The starting design is an 80-residue minibinder that lies across the strands and neighbouring loops of a leucine-rich repeat domain-containing protein from a Candidatus Pacearchaeota archaeon. The structures and binding outcomes here all come from computation, and none has been measured.

Target: MDIRKTPAKSVESLHPISDETRAIILREIGKDYQYAYQLPKVLDLSCTNLVDVSALGGVKILWLNGCTKVTDVSALGYVETLDLRGCTKITDVSALGGVKYLDLDGCTGIIDVSTLGGVEWLSLEGCTGITDVSMLGDVKDLWLSGCTGITDFSMVPQASRD

Starting design: MSYLEKYSEKERKKIKTDMLQHLEDGGSIDSLSEKEKEDYINFYLEAKEAYEKGLFKELGPYRLVPAHLEKLDKLFFGKN

Here is the predicted structure of the unmutated complex.
Amino acid sequence: MDIRKTPAKSVESLHPISDETRAIILREIGKDYQYAYQLPKVLDLSCTNLVDVSALGGVKILWLNGCTKVTDVSALGYVETLDLRGCTKITDVSALGGVKYLDLDGCTGIIDVSTLGGVEWLSLEGCTGITDVSMLGDVKDLWLSGCTGITDFSMVPQASRD
Amino acid sequence: MSYLEKYSEKERKKIKTDMLQHLEDGGSIDSLSEKEKEDYINFYLEAKEAYEKGLFKELGPYRLVPAHLEKLDKLFFGKN
């Protein structure tokens, strides 16, 4: 029945998928995943108890919003569209400067966003730990509502702050 | 969104991810079944309307970023 699913035959260097991560993926996308040898380009693992995302760096469009146990996102720097809303345990986003569409709303543990100036669409709404956004002046779509730690918005006149 | 209300949350997630996967695979509208066309087009139109009304952030887990909306517009209507 599933003609869209052909086992991929490839030799590739992927980060090993942990048993816990694989179980979550099987639950969320089910039978379709069990016949594939590689992760899909588009993957929604939102609101799961996922911890280890180190094997997900090859996904192109990835939802991890509400995955409140995720801490280390250093493997996700090549993801094109990355949703990390509400991942409150994330503190280091220095690897994410190459992401094109990055949603970090409610990531209250983030302080340093100096590497994110190349992001095209960036939302940091509710990131109360951020104080310096002076490097984000070239971000085309920038959302800073609720960033109560910022006092100087002069370098980001394009930002939506309301 | 009235059209998608007939689907469960898991089914809505699957429609979203299948639609975007088709786009990322370079798929054409002509290769979609009639059911896929109906589901995808209505998902896209509801998301586009919400974005145009400034309700983009209220879509929750079904949120499409503007770049996805632009690509889907080109897929369904052939222009940007």

Binder helix 2 runs over target V42, D44, I61 and W63. A binder loop reaches target R85 and the acidic D103, D105 and E125, while helix 4 rests against target T81, Y101 and W121. Every substitution is on the binder, and each design is compared with the reference, the best design so far.

The first design combines K16V, L20V and E24K in helix 2, for a large predicted loss. No reliable pose emerges. The substitutions remove the salt bridges from K16 to target D44 and from E24 to target K60, and shorten the side chain covering target V42 and W63. Any of these could contribute.

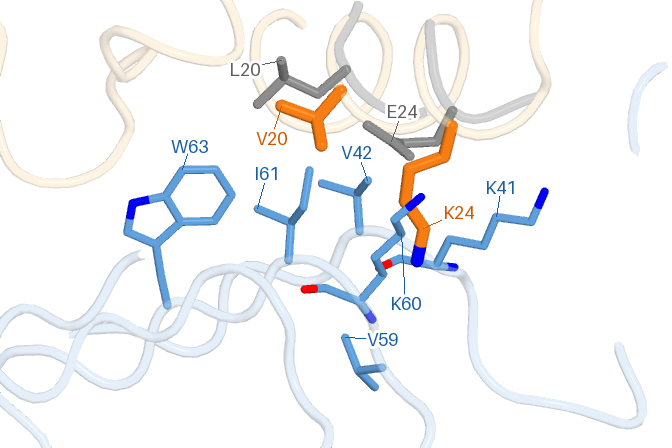
E24K and L20V laid onto the earlier pose near target V42, K60, I61 and W63, with old side chains gray, new ones orange and target residues blue. Only one of the repeated predictions is pictured each time, with dashes for its possible hydrogen bonds; the description keeps to bonds found in a majority of the models.

K16R, E24D and R63G together rank lower. R16 keeps the lysine's contacts. The shorter D24 still pairs with target K60 but no longer packs against I61, and G63 in the loop gives up the salt bridge to target D103. Their individual effects can't be separated.

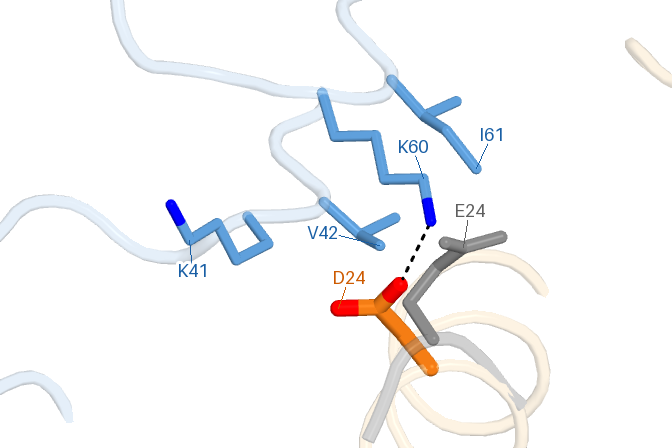
E24D beside target K41, V42, K60 and I61.

With D18R, D25I and P66G, the design ranks far lower and has no dependable pose. Binder D18 had no stable contact, D25 paired with target K41, and P66 lay against target W121. Glycine may also loosen the start of helix 4.

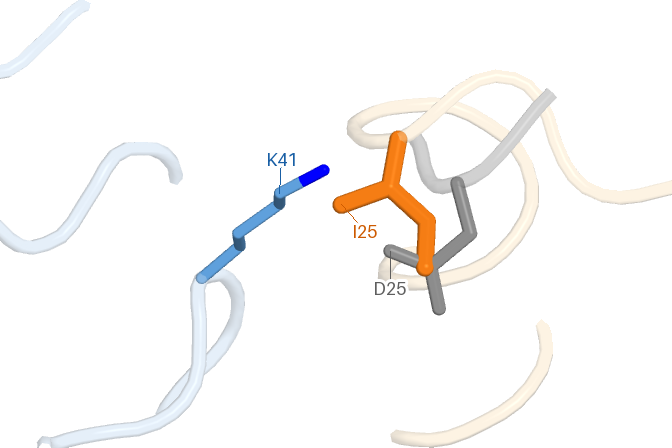
D25I laid onto the earlier pose, near target K41.

K57I alone is a predicted loss. This loop lysine formed salt bridges with target D105 and E125 and a hydrogen bond with S123. Isoleucine makes no lasting contact, so lost polar pairing is the likely cost in this pose.

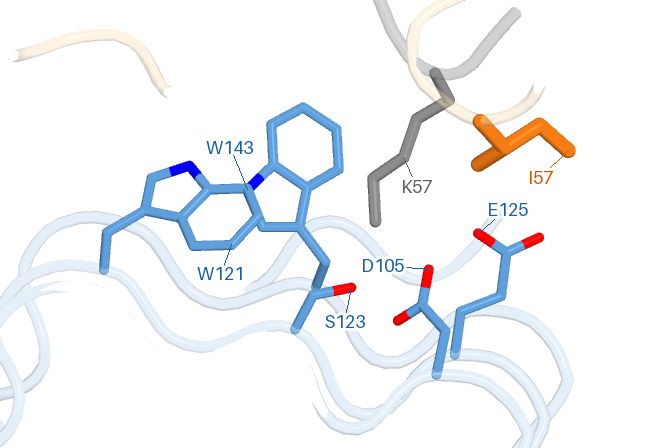
K57I near target D105, W121, S123, E125 and W143.

R63N leaves the ranking about level. The arginine paired with target D103 but sat close to the similarly charged R85. Asparagine instead packs against target W63 and makes a backbone hydrogen bond with it, apparently an even trade.

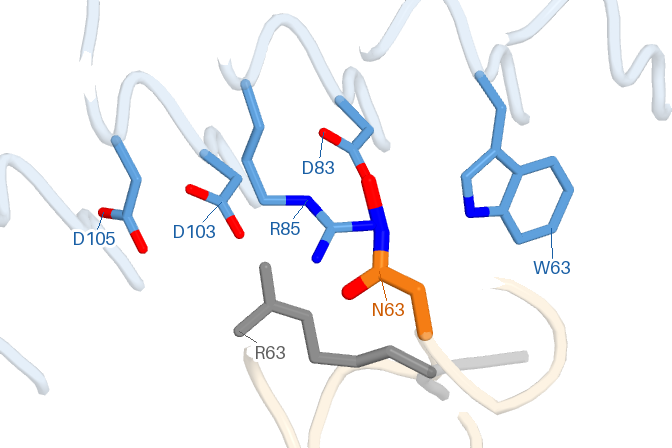
R63N among target W63, D83, R85, D103 and D105.

K10E with Q21A also makes little difference. Binder K10 and Q21 hydrogen-bonded to the target backbone, at R27 and at K41 and V42 respectively. Those bonds go, although A21 still touches V42, so they seem dispensable here.

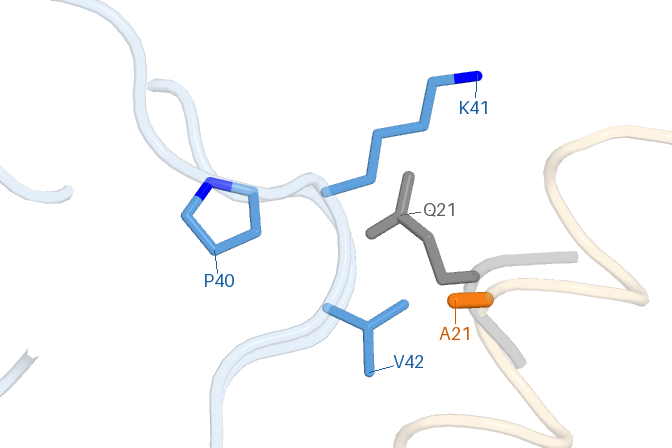
Q21A beside target P40, K41 and V42.

K16S ranks lower. Serine is too short to reproduce the lysine's salt bridge with target D44 or its packing against W63. The pose shifts and binder R63 takes up those partners, evidently without making up the difference.

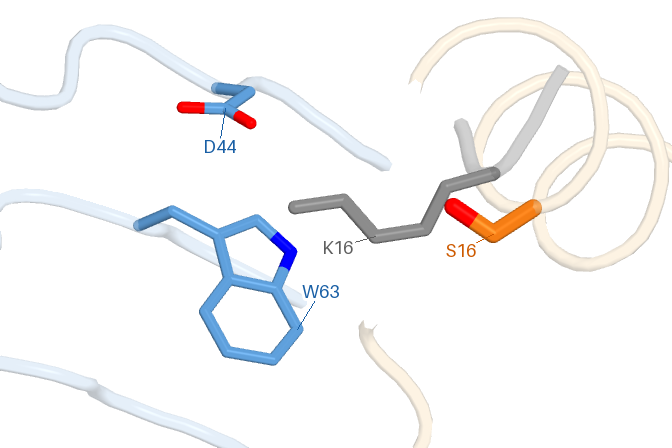
K16S near target D44 and W63.

G60S brings a predicted gain and becomes the reference. The glycine made a backbone hydrogen bond with target R85, whereas the serine has no consistent contact in this model. The contacts don't explain the gain, though serine may restrict the loop's flexibility helpfully.

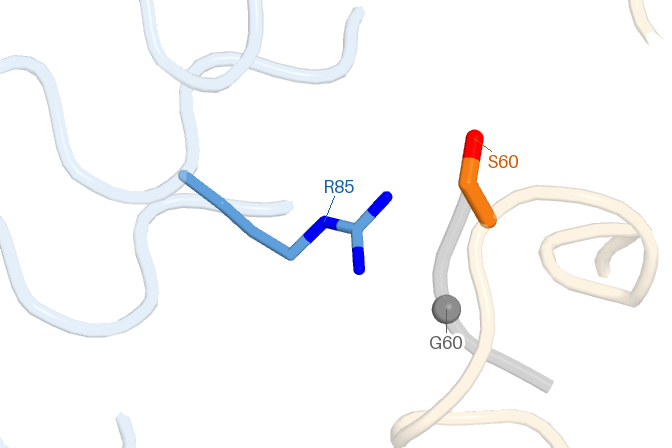
G60S near target R85.

Combining Q21K, V65A and A67G gives a large predicted loss. K21 loses the hydrogen bonds to the target backbone, A65 no longer reaches target W121, and G67 only grazes Y101. Since alanine was tolerated at binder position 21, thinner packing on these aromatic rings is a plausible cause, though the added positive charge could matter too.

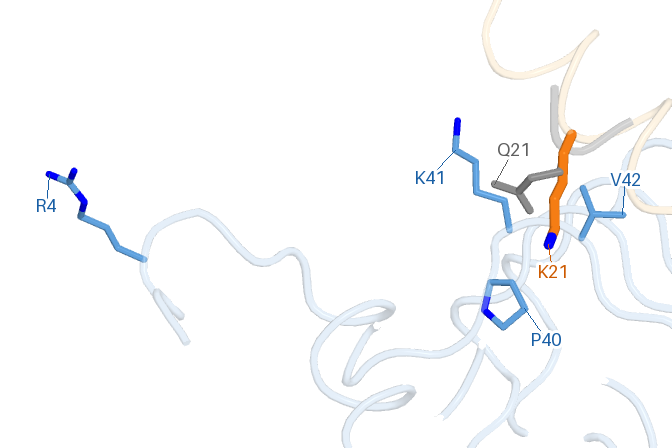
Q21K near target R4, P40, K41 and V42.

Q21N plus R63E ranks about the same as the reference. N21 keeps the glutamine's hydrogen bonds. E63 trades salt bridges with target D103 and D105 for one with R85 and contacts W63, but sits near the acidic D83. This mixed patch seems to offer either charge both attraction and repulsion.

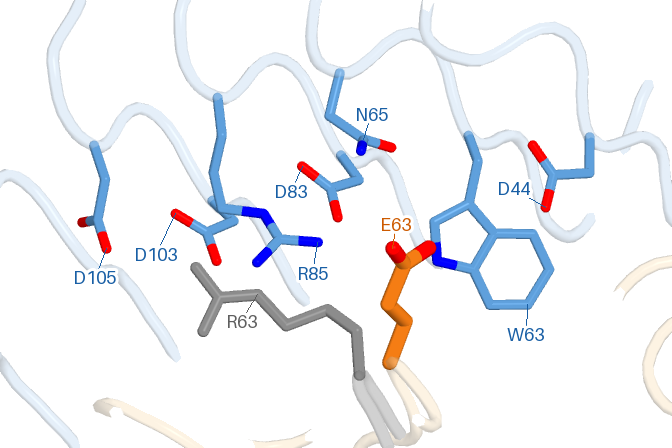
R63E among target W63, D83, R85, D103 and D105.

K13R, T17V and L20F rank higher together, and all are carried forward. R13 packs against target D44, without the lysine's polar contacts in this model. V17 covers target V42 and D44 as threonine did, with a methyl replacing the hydroxyl. F20 spans target I61 as well as V42 and W63, and binder L59 settles against target N65, G66 and R85. Fuller hydrophobic coverage is a reasonable explanation, but no substitution is isolated.

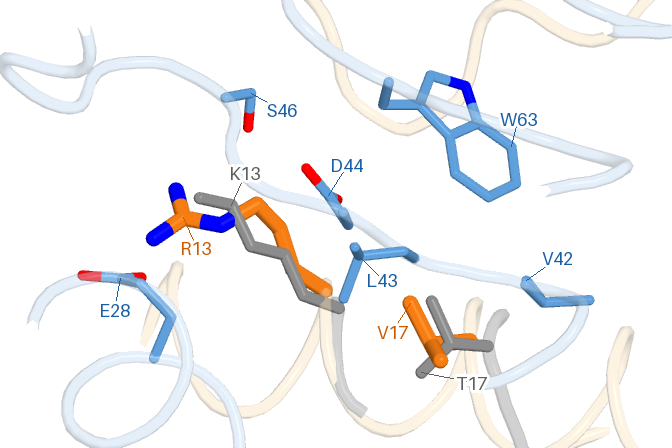
K13R and T17V near target E28, V42, D44, S46 and W63.

Adding E24Q and K57E yields a further predicted gain, making this the reference. Q24 gives up the salt bridge to target K60 and lies against V42 and I61. K57 had by now only a glancing contact with target R85, and E57 has no persistent partner. That may be why replacing the lysine is tolerated here, though the contacts don't clearly account for the gain.

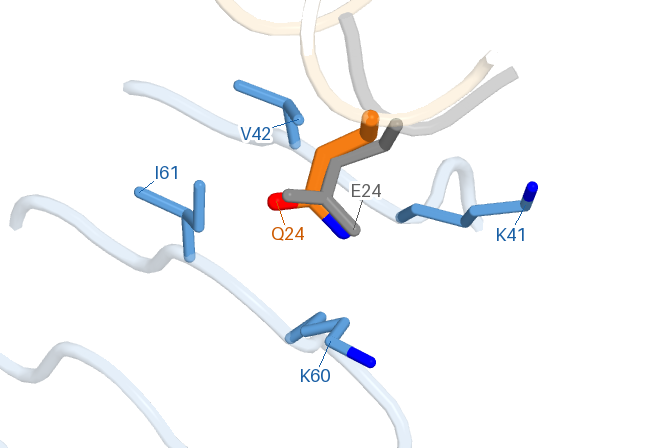
E24Q beside target K41, V42, K60 and I61.

The design with V17T, L59Y and H68L ranks much lower. T17 keeps the valine's partners, and Y59 extends the leucine's reach to target C47 and G86. L68 exchanges the histidine's hydrogen bond to target T81 and packing on Y101 for contact with I61 and W63, while binder F20 loses I61. The larger footprint may come at the expense of fit.

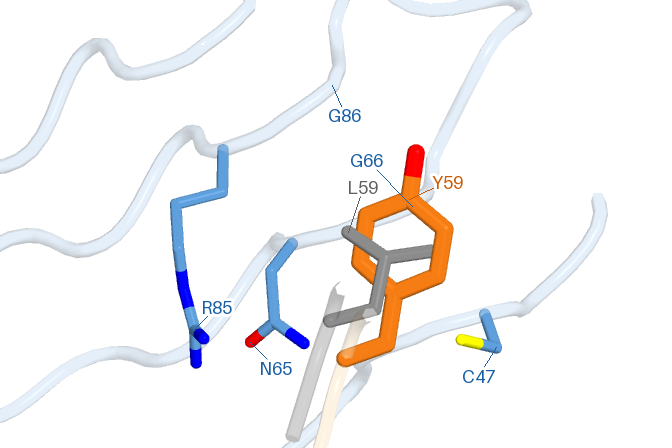
L59Y against target C47, N65, G66, R85 and G86.

K16R with F20Y is a large predicted loss. Both retain their partners, but R16 approaches the positive target R85, and Y20 brings a hydroxyl to a mostly nonpolar patch. Binder R13 also loses target E28 and D44. Repulsion or a poorly accommodated hydroxyl could be responsible.

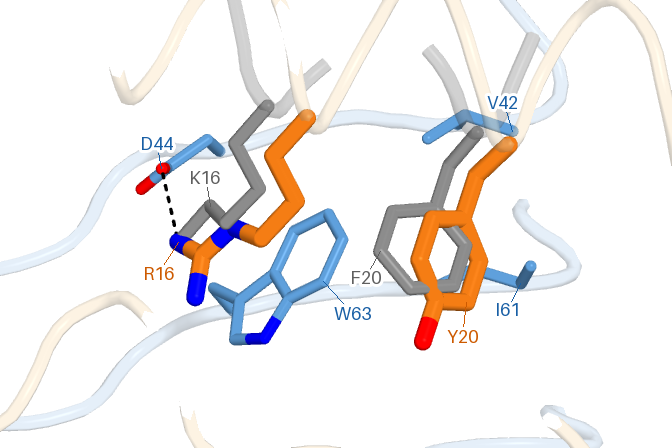
F20Y and K16R against target V42, D44, I61 and W63.

Reverting the loop with S60G drops the design far down the ranking. In this reference, serine makes a backbone hydrogen bond with target R85, and so does the glycine. However, binder L59 loses target N65 and G66, and R13 comes off D44. Serine wins in both directions, which suggests that it helps shape the loop.

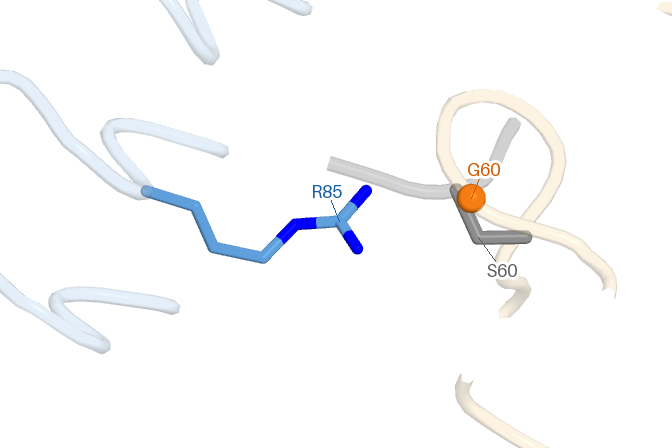
S60G near target R85.

V17I and Q24Y together produce a large predicted loss. I17 keeps target D44 but loses V42, and Y24 lies against target K41 and K60 instead of V42 and I61. These bulkier side chains appear to cover the hydrophobic patch less well.

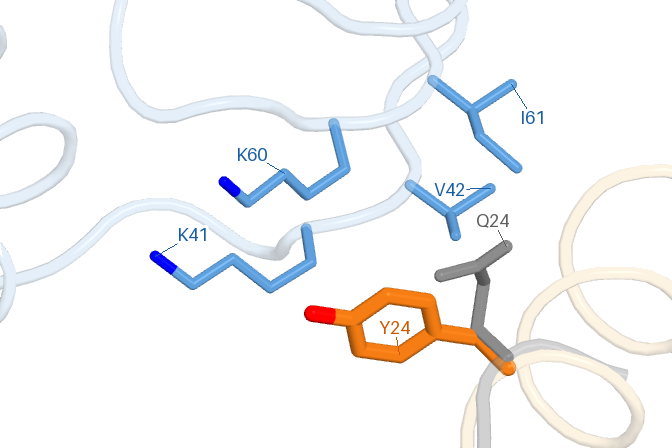
Q24Y near target K41, V42, K60 and I61.

R13E, R63V and V65I rank far lower, with no trustworthy pose. In the reference, R13 pairs with target E28 and packs against D44, R63 pairs with D103 and D105, and V65 rests on Y101 and W121. Glutamate facing acidic residues is a likely problem, especially as binder position 63 accepted other changes, but the other substitutions may contribute.

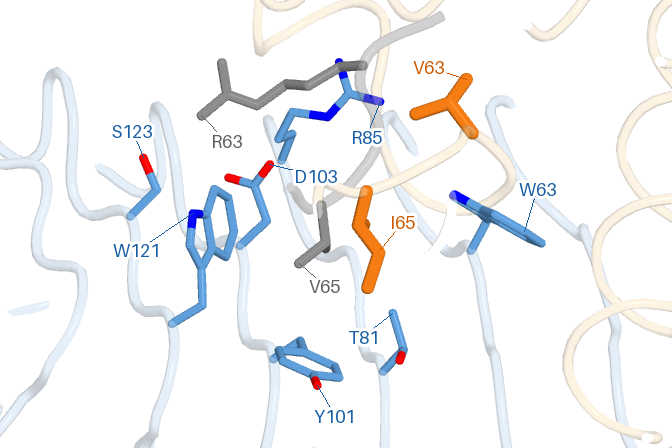
R63V and V65I laid onto the earlier pose, near target W63, R85, Y101, D103 and W121.

The best design overall carries K13R, T17V, L20F, E24Q, K57E and G60S. It ranks far higher than the start and has a confidently predicted interface.

Final design: MSYLEKYSEKERRKIKVDMFQHLQDGGSIDSLSEKEKEDYINFYLEAKEAYEKGLFEELSPYRLVPAHLEKLDKLFFGKN

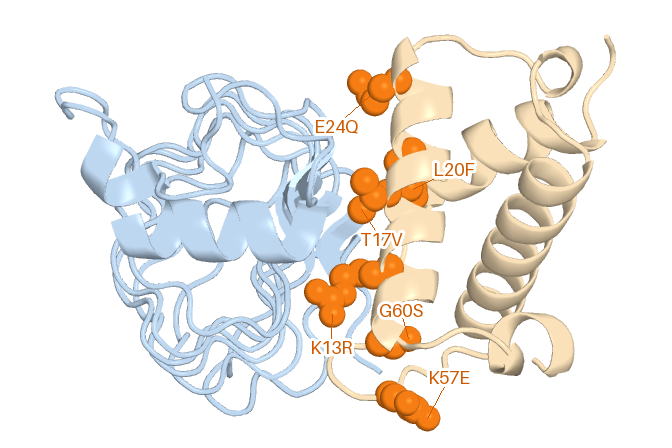
The final complex, with the target pale blue, the binder pale orange and side chains that differ from the start as orange spheres.

Against this target, the predictions favor close hydrophobic coverage of V42, I61 and W63, supplied by binder V17, F20 and the neutral Q24. Beside that patch, they favor positive side chains: binder K16 for target D44, and R13 for E28. In the binder loop, serine is preferred to glycine at position 60, with L59 lying against target N65, G66 and R85. Binder V65, P66 and A67 cover target Y101 and W121, and H68 hydrogen-bonds to T81. Binder positions 10, 21 and 63 allow some variety, while the value of K57 seems to depend on whether it reaches its acidic partners.

The clearest things to avoid are shortening binder K16 to serine and returning to G60. On the weaker evidence of combined substitutions, the predictions also disfavor an acid at binder position 13, tyrosine at 20, 24 or 59, leucine at 68, and trimming the side chains that cover the target's aromatic rings.